The target is the probable chemoreceptor glutamine deamidase CheD from Desulfovibrionaceae.

Target sequence: MPQNQSDIRRVFLHTGDAYLGVKPTIVSTVLGSCVAISMFSPRKRQGIICHAFLPSRAEIKDVNEPSIQICRYVDTAVDHLLKSMRRLGVRKNELEVKLFGGATGLSYSQVRPSCALGIGNRNVDAALENLEAKGLKPVSMDVGGNVGRKLLFCTYSGDVWIKRLEKHMF

Starting minibinder sequence: MSEERRRALSASLKRLAKILREWREVNATLSGEERKKADAEYRALIRKIGAEILDNMEEGNFQPQ

Here is the predicted structure of the unmutated complex.
Amino acid sequence: MPQNQSDIRRVFLHTGDAYLGVKPTIVSTVLGSCVAISMFSPRKRQGIICHAFLPSRAEIKDVNEPSIQICRYVDTAVDHLLKSMRRLGVRKNELEVKLFGGATGLSYSQVRPSCALGIGNRNVDAALENLEAKGLKPVSMDVGGNVGRKLLFCTYSGDVWIKRLEKHMF
Amino acid sequence: MSEERRRALSASLKRLAKILREWREVNATLSGEERKKADAEYRALIRKIGAEILDNMEEGNFQPQ
Repeated sequence: MPQNQSDIRRVFLHTGDAYLGVKPTIVSTVLGSCVAISMFSPRKRQGIICHAFLPSRAEIKDVNEPSIQICRYVDTAVDHLLKSMRRLGVRKNELEVKLFGGATGLSYSQVRPSCALGIGNRNVDAALENLEAKGLKPVSMDVGGNVGRKLLFCTYSGDVWIKRLEKHMF
Repeated sequence: MSEERRRALSASLKRLAKILREWREVNATLSGEERKKADAEYRALIRKIGAEILDNMEEGNFQPQ
């Protein structure tokens, strides 16, 4: 079969995964308390996106987990995204970085003051801290709040579309 | 998923594929200011189409391949 068919590649991004769009791809995912981080090179027209669930690997109590998704944790996900783009010859200073997600459930935000930021807010803070430590700052953000998000990412343009879900769907 | 939404989604995805194919060809042949102008035009089209796609996708459309 010819490789130059006209259909756009589509990928659903699972929690803990990343997708690197060497060829133009539409990536979709749904975010609750998780965060999505995208990195895009306008020069190469290539981008990567991850879907991370937990703020830091160091917060794991079960260190014997047999399956490790490379982007489950925000801190290791940021490292992975940068390494992947670097392997494509993309320099850090040309990256467009975007950050999305980090919602807190309505009942969660009201019940546990000791987790005042909630896991969603902690994921956002972890993403910003890890990006800053690498000298990166998001050019665009849509984070926090109490509703989930549908997300679409075009790897060729770097564009991200967000639609907030109704509260009861989250 | 309604049949109407399914058809609209399919149409939008086909239009996106066509636009991205054209954009790649243009990017291969233009440079400088001409490329910047073309990029802006294609990006505007893609932004509209991406919004259509997202509007027509239901929770079921976010299933794994």

Every structure and effect described here is a computed prediction, and none rests on binding measurements.

## Round 1: positions 40 and 62

The binder takes arginine in place of Ala40 and methionine in place of Phe62, a pair predicted to be beneficial. Position 40, in the second helix, makes no steady contact before or after. In the binder's tail loop, Phe62 lay against the target's Ser28, Thr29, Val30 and Lys150, whereas Met62 rests on Phe12 and Lys150. Binder Leu54 also gains a backbone hydrogen bond to target Lys150. A flexible methionine may let the tail settle better, though neither edit is tested alone. This design becomes the template, the best so far and the basis for further edits.

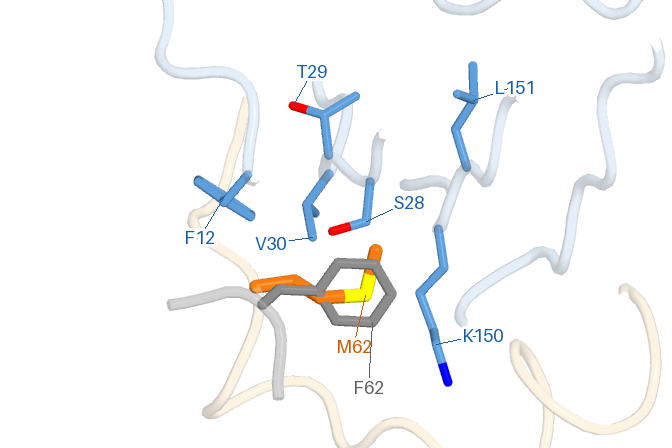
Methionine (new, orange) in place of Phe62 (old, gray), with target residues including Phe12, Val30 and Lys150 in blue. Dashes in these pictures mark polar contacts in a single prediction; the text goes by what most predictions agree on, which may be fewer bonds.

## Round 2: positions 14 and 46

Glutamate in place of Lys14, with methionine in place of Ile46, is far inferior by the score. Glu14 forms a salt bridge with the target's Arg10, and Met46 adds target Cys154 to the Trp161 contact that isoleucine made. Binder Trp23 loses its packing on target Arg45, but the contacts do not explain so large a drop. The template stays.

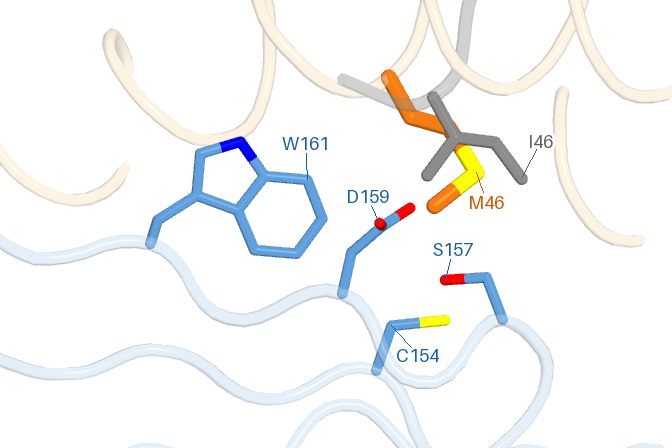
Methionine in place of Ile46, near the target's Cys154 and Trp161.

## Round 3: positions 13 and 25

Alanine in place of Leu13 and aspartate in place of Glu25 are together predicted to be deleterious. Ala13 still touches the target's Arg10, and position 25 remains off the interface. The pose shifts, however, and the first helix loses contacts with target Pro24, Arg45 and Tyr156 while picking up others. A bulkier side chain at 13 may help seat this helix. Both edits are dropped.

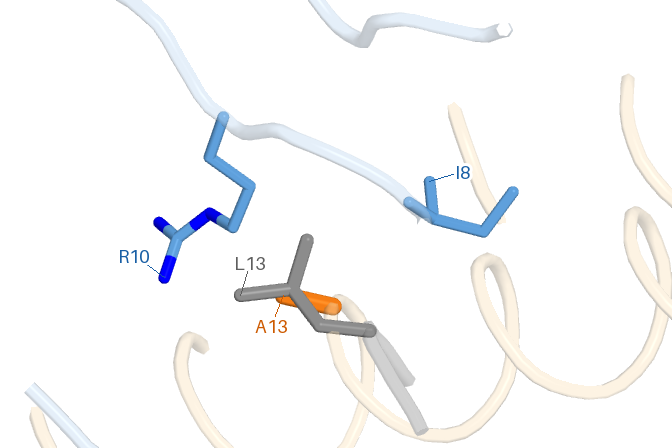
Alanine in place of Leu13, beside the target's Ile8 and Arg10.

## Round 4: positions 24, 47, 57 and 62

This round puts proline in place of Arg24, tyrosine in place of Arg47, leucine in place of Met57 and tyrosine in place of Met62. The set is predicted to be strongly deleterious and is discarded. Positions 47 and 57 keep their backbone hydrogen bonds to the target's Trp161 and Lys150. Tyr62 trades target Lys150 for Val30, and the new proline holds target Tyr156 but loses target Pro24. Proline lacks the amide hydrogen a helix needs, so it may also strain the first helix.

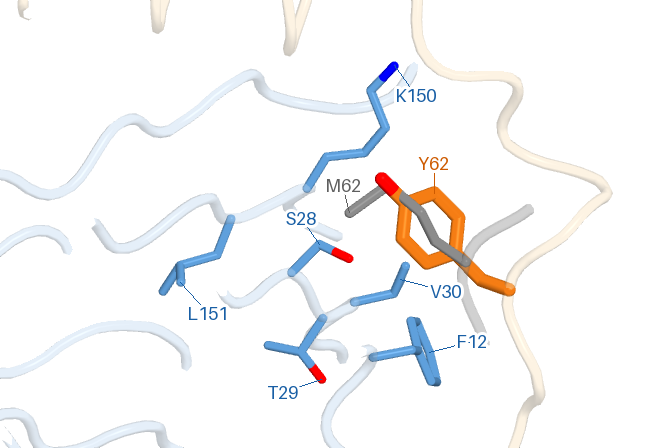
Tyrosine in place of Met62, with the target's Phe12, Val30 and Lys150.

## Round 5: positions 17, 39, 47 and 55

With phenylalanine in place of Ala17, tyrosine in place of Asp39, asparagine in place of Arg47 and glutamine in place of Asp55, the design is inferior by the score. Phe17 spreads over the target's Ile8, Pro24, Ile26, Cys154 and Tyr156. The pose shifts and binder Leu20 loses Ile8 and Cys154, suggesting that the ring competes for its space. The salt bridge to target Arg45 disappears, and the one to Lys163 becomes a hydrogen bond. Nothing carries forward.

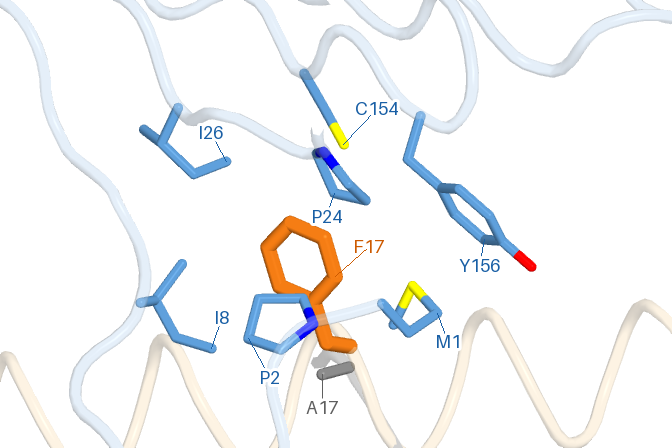
Phenylalanine in place of Ala17 among the target's Ile8, Ile26 and Tyr156, with the old binder overlaid on the new pose.

## Round 6: positions 13, 25, 50 and 63

The edits are glutamine in place of Leu13, phenylalanine in place of Glu25, isoleucine in place of Gly50 and tryptophan in place of Gln63. They are predicted to be highly deleterious. Gln13 only grazes the target, and Phe25 makes no steady contact. Gly50 sat just off the target's Leu152 and Trp161, while Ile50 presses on Cys154 and Trp161, perhaps wedging the helix away. In the shifted pose, position 63 leaves target Phe12 for a backbone hydrogen bond with Ile162. The template is unchanged.

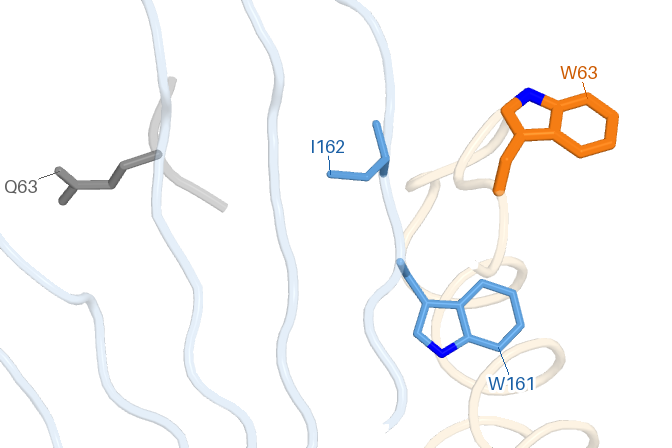
Tryptophan in place of Gln63 by the target's Trp161 and Ile162, with the old binder overlaid on the new pose.

## Round 7: positions 17, 25, 35 and 65

Valine in place of Ala17, methionine in place of Glu25, histidine in place of Arg35 and methionine in place of Gln65 give a far inferior score. Val17 keeps the target's Ile8 but loses Asp7, and neither methionine finds a steady partner. His35 removes a like-charge pairing with target Arg45, but the pose moves and binder Arg43 loses its salt bridge to target Asp159. Branched valine may fit poorly at 17. The set is dropped.

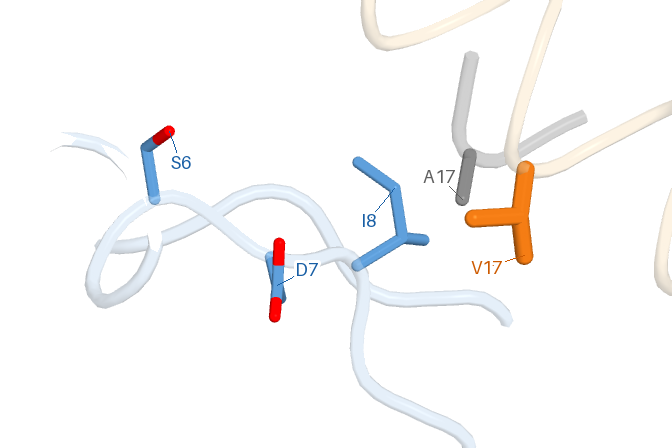
Valine in place of Ala17, next to the target's Ser6, Asp7 and Ile8.

## Round 8: positions 50 and 57

Phenylalanine in place of Gly50, plus alanine in place of Met57, is predicted to be severely deleterious. No reliable pose emerges, so new contacts cannot be read. In the template, Gly50 faces the target's Leu152 and Trp161, where a ring may have no room, and Met57 makes a backbone hydrogen bond to target Lys150. Either edit could be responsible, and neither is kept.

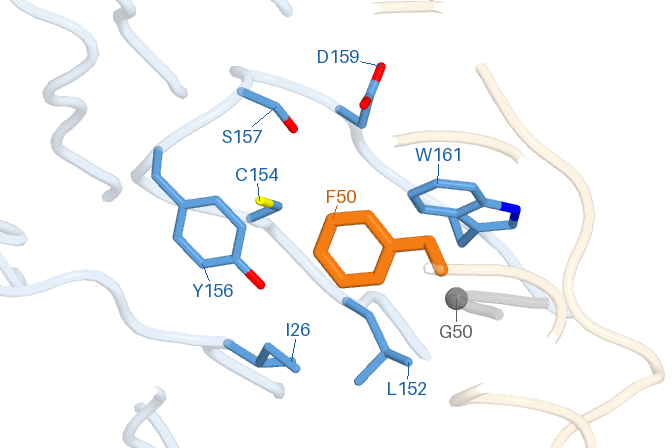
Phenylalanine in place of Gly50, with the target's Leu152, Cys154 and Trp161.

## Round 9: positions 24, 50, 54 and 63

Here come lysine in place of Arg24, methionine in place of Gly50, phenylalanine in place of Leu54 and glutamate in place of Gln63. By the score, the result is far inferior. Met50 reaches the target's Ile26, Leu152, Cys154 and Trp161, but the pose shifts and binder Leu20 loses Ile8 and Cys154. Phe54 lacks leucine's backbone hydrogen bond to target Lys150, Lys24 only brushes Tyr156, and Glu63 leaves Phe12. Added bulk appears to displace existing contacts, and the template stands.

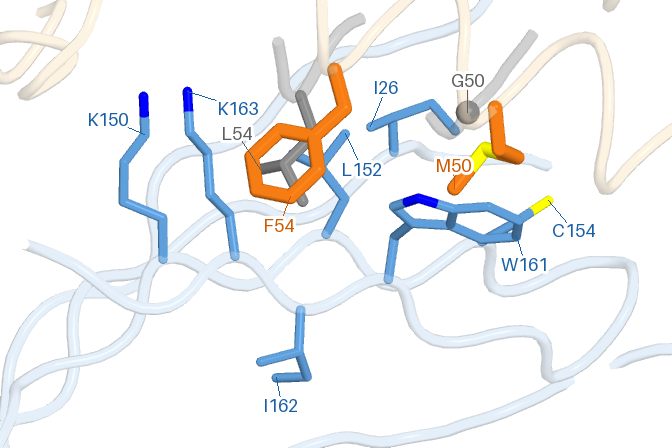
Phenylalanine in place of Leu54 and methionine in place of Gly50, against the target's Lys150, Leu152 and Trp161.

## Round 10: positions 13, 57, 63 and 65

Glutamine in place of Leu13, isoleucine in place of Met57, phenylalanine in place of Gln63 and methionine in place of Gln65 are jointly predicted to be very deleterious. The binder cannot be placed with confidence. The edits alter residues that met the target's Arg10, Lys150 and Phe12, but the cause cannot be narrowed down. All are discarded.

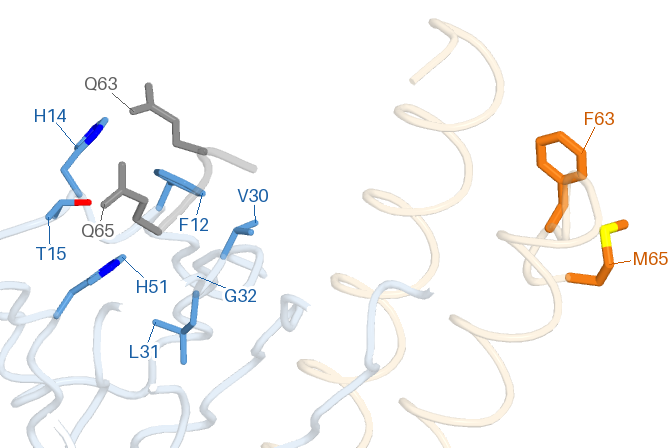
Methionine in place of Gln65 and phenylalanine in place of Gln63, overlaid on the earlier pose near the target's Phe12, His14 and Thr15.

## Round 11: positions 39 and 43

Glutamine in place of Asp39, with leucine in place of Arg43, is inferior by the score. These second-helix residues formed salt bridges with the target's Arg45 and Asp159, respectively. Now Gln39 hardly reaches Arg45, and Leu43 leans on target Ser157. The result suggests that this patch prefers complementary charges, which the template retains.

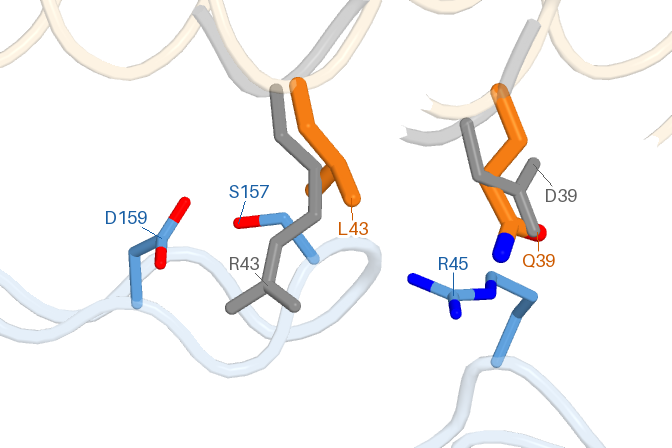
Leucine in place of Arg43 and glutamine in place of Asp39, facing the target's Arg45, Ser157 and Asp159.

## Round 12: positions 39 and 65

Asparagine in place of Asp39 and phenylalanine in place of Gln65 are predicted to be strongly deleterious as a pair. Asparagine has aspartate's shape without its charge, and the salt bridge to the target's Arg45 goes. Phe65 finds no steady partner. The pose shifts, taking binder Leu20 off target Ile8 and Cys154. The lost charge may contribute, though it is not isolated. Both edits are dropped.

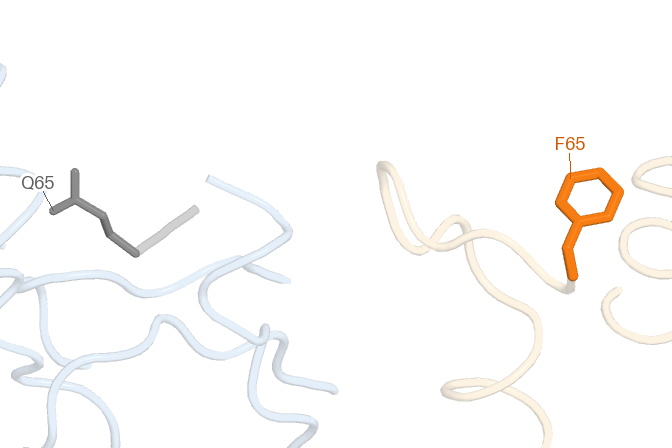
Phenylalanine in place of Gln65, with the old binder overlaid on the new pose and no target residue close enough to draw.

## Round 13: positions 13, 14, 17 and 43

The binder takes tyrosine in place of Leu13, glutamate in place of Lys14, glycine in place of Ala17 and lysine in place of Arg43. The combination is superior by the score. Where leucine touched only the target's Arg10, Tyr13 also covers Ile8 and Ile26. Gly17, one helical turn along, just skims Ile8 and may leave room for the ring. Glu14 rests on target Ser6. Lys43 keeps the salt bridge to target Asp159, adds a hydrogen bond to the Ser157 backbone and avoids arginine's like-charge approach to Lys98. The edits share the credit, and this becomes the template.

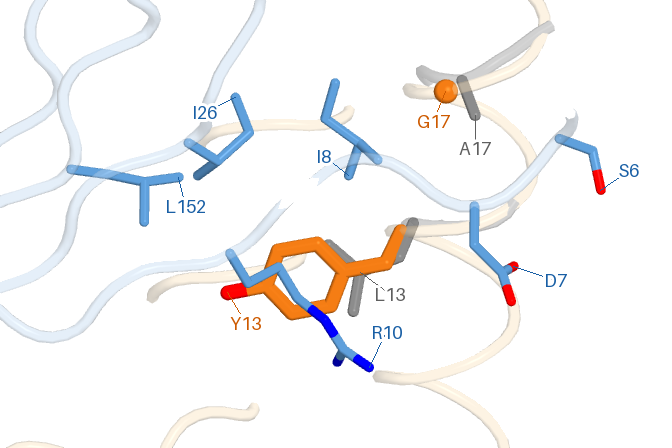
Tyrosine in place of Leu13 and glycine in place of Ala17, by the target's Ile8, Arg10 and Ile26.

## Round 14: positions 20, 46, 57 and 63

Isoleucine in place of Leu20, glutamate in place of Ile46, alanine in place of Met57 and asparagine in place of Gln63 are predicted to be severely deleterious. No dependable pose remains. Leu20 sat among the target's Ile8, Cys154 and Tyr156, and Ile46 lay on Trp161, where a charge would probably be costly. The tail's contacts with target Ser28, Phe12 and His14 are also at stake. The template stays.

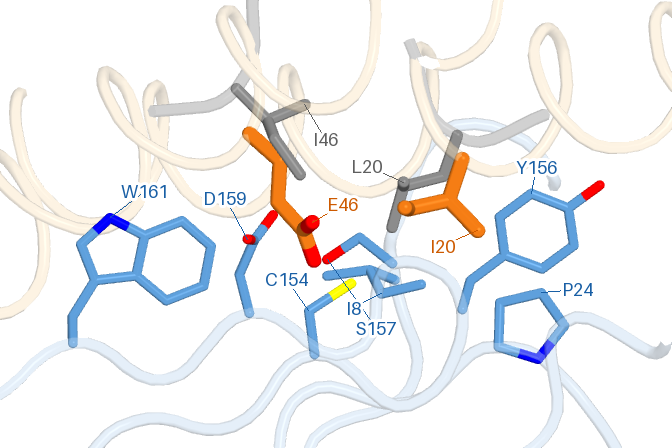
Glutamate in place of Ile46 and isoleucine in place of Leu20, overlaid on the earlier pose near the target's Cys154, Tyr156 and Trp161.

## Round 15: positions 34 and 61

Alanine in place of Glu34, with glycine in place of Asn61, is predicted to be neutral. Position 34 has no steady contact either way, and Asn61 only brushed the target's Phe12, so little is lost. The edits are not adopted.

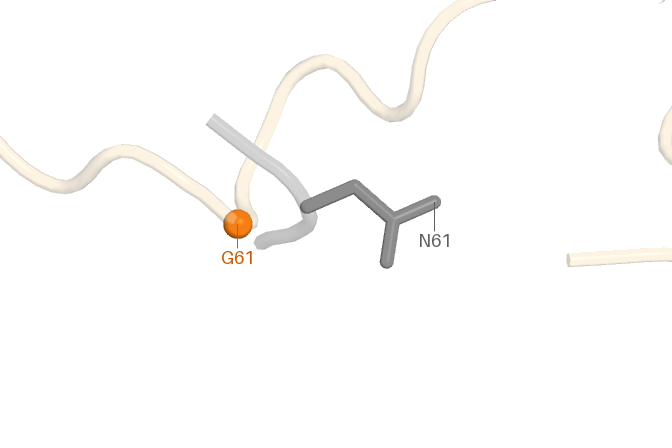
Glycine in place of Asn61, with the old binder overlaid on the new pose and no target residue within drawing range.

## Round 16: positions 21, 50, 55 and 57

Alanine in place of Arg21, alanine in place of Gly50, glutamate in place of Asp55 and glutamate in place of Met57 make a design far inferior by the score. Ala21 loses the target's Gln5 and Glu57 loses Ser28, while Glu55 preserves the salt bridge to Lys163. Ala50 touches target Trp161, and binder Arg47 loses its backbone hydrogen bond to that residue. Even a methyl group at 50 may hold the helix too far out. None of these edits is kept.

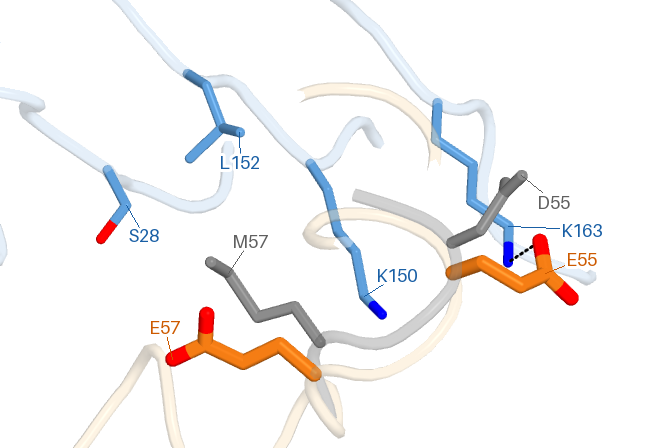
Glutamates in place of Met57 and Asp55, near the target's Ser28, Lys150 and Lys163.

## Round 17: positions 55 and 59

Glutamate in place of Asp55 and proline in place of Glu59 are predicted to be about neutral. Glu55 maintains the salt bridge to the target's Lys163, and Pro59 lies on Lys150 and Leu165 just as glutamate did. This suggests that Glu55 was not the main problem in round 16. The template remains.

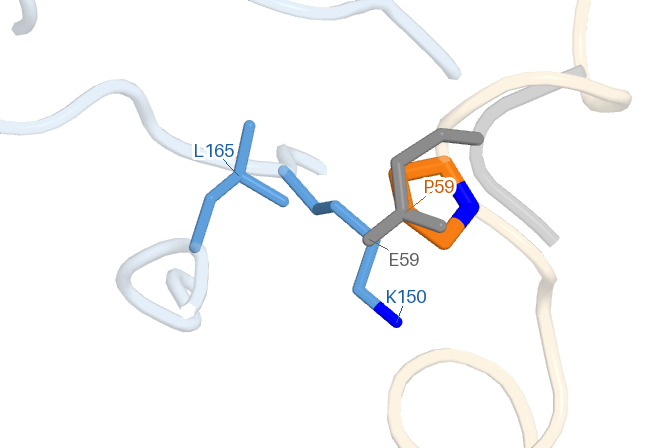
Proline in place of Glu59, against the target's Lys150 and Leu165.

## Round 18: positions 19 and 58

With valine in place of Ile19 and glycine in place of Glu58, the design is inferior by the score. Neither position contacts the target steadily, before or after. Binder Arg47 gains a salt bridge to target Asp159, but Met57 slips off target Ser28 and Glu59 off Leu165. A glycine between them may loosen the loop. The pair is dropped.

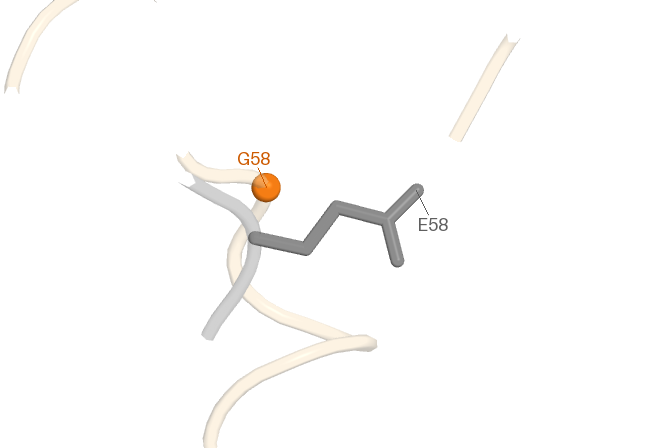
Glycine in place of Glu58, with no target residue near enough to show.

## Round 19: positions 39, 50, 59 and 63

Glutamate in place of Asp39, serine in place of Gly50, glycine in place of Glu59 and glutamate in place of Gln63 are predicted to be strongly deleterious. Glu39 retains the salt bridge to the target's Arg45, but Gly59 scarcely touches the target and Glu63 loses Phe12 and His14. As with alanine, serine at 50 meets target Trp161 while binder Arg47 loses its backbone hydrogen bond there, again suggesting crowding. The template is kept.

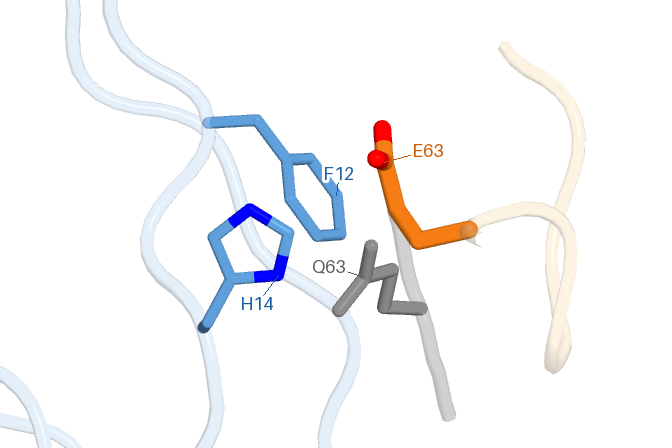
Glutamate in place of Gln63 near the target's Phe12 and His14, with the old binder overlaid on the new pose.

## What the predictions favor

The best design comes from round 13 and carries Tyr13, Glu14, Gly17, Arg40, Lys43 and Met62. It is far superior to the start by the score, with a confidently predicted interface.

Final sequence: MSEERRRALSASYERLGKILREWREVNATLSGEERKKADREYKALIRKIGAEILDNMEEGNMQPQ

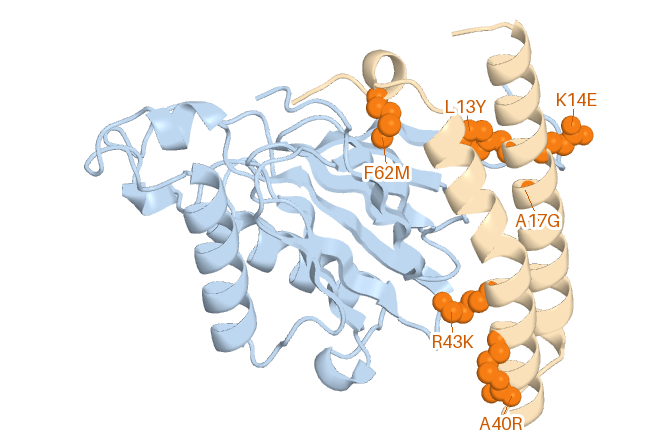
The final complex, with the target pale blue, the binder pale orange and side chains that differ from the start as orange spheres.

On the binder's first helix, the predictions favor an aromatic residue at 13 over the target's Ile8, Arg10 and Ile26, paired with a small residue at 17. Binder Leu16, Leu20, Trp23 and Arg24 extend this packing across target Ile26, Cys154 and Tyr156.

On the second helix, they favor nonpolar Ile46, Ile53 and Leu54 against the target's Leu152 and Trp161, with backbone hydrogen bonds from 47 and 54 to target Trp161 and Lys150. Around this core, the favored charges are an acid at 39 for target Arg45, a base at 43 for Asp159 and either acid at 55 for Lys163. In the tail, binder Met57, Met62 and Gln63 cover target Ser28, Lys150, Phe12 and His14.

The predictions argue against any side chain at 50, bulk at 17, a neutral residue at 39, and replacing Met57 or Gln63. Every such variant is inferior, although each carries other edits too. Extra contacts appear to count for little when they push the existing ones out of place.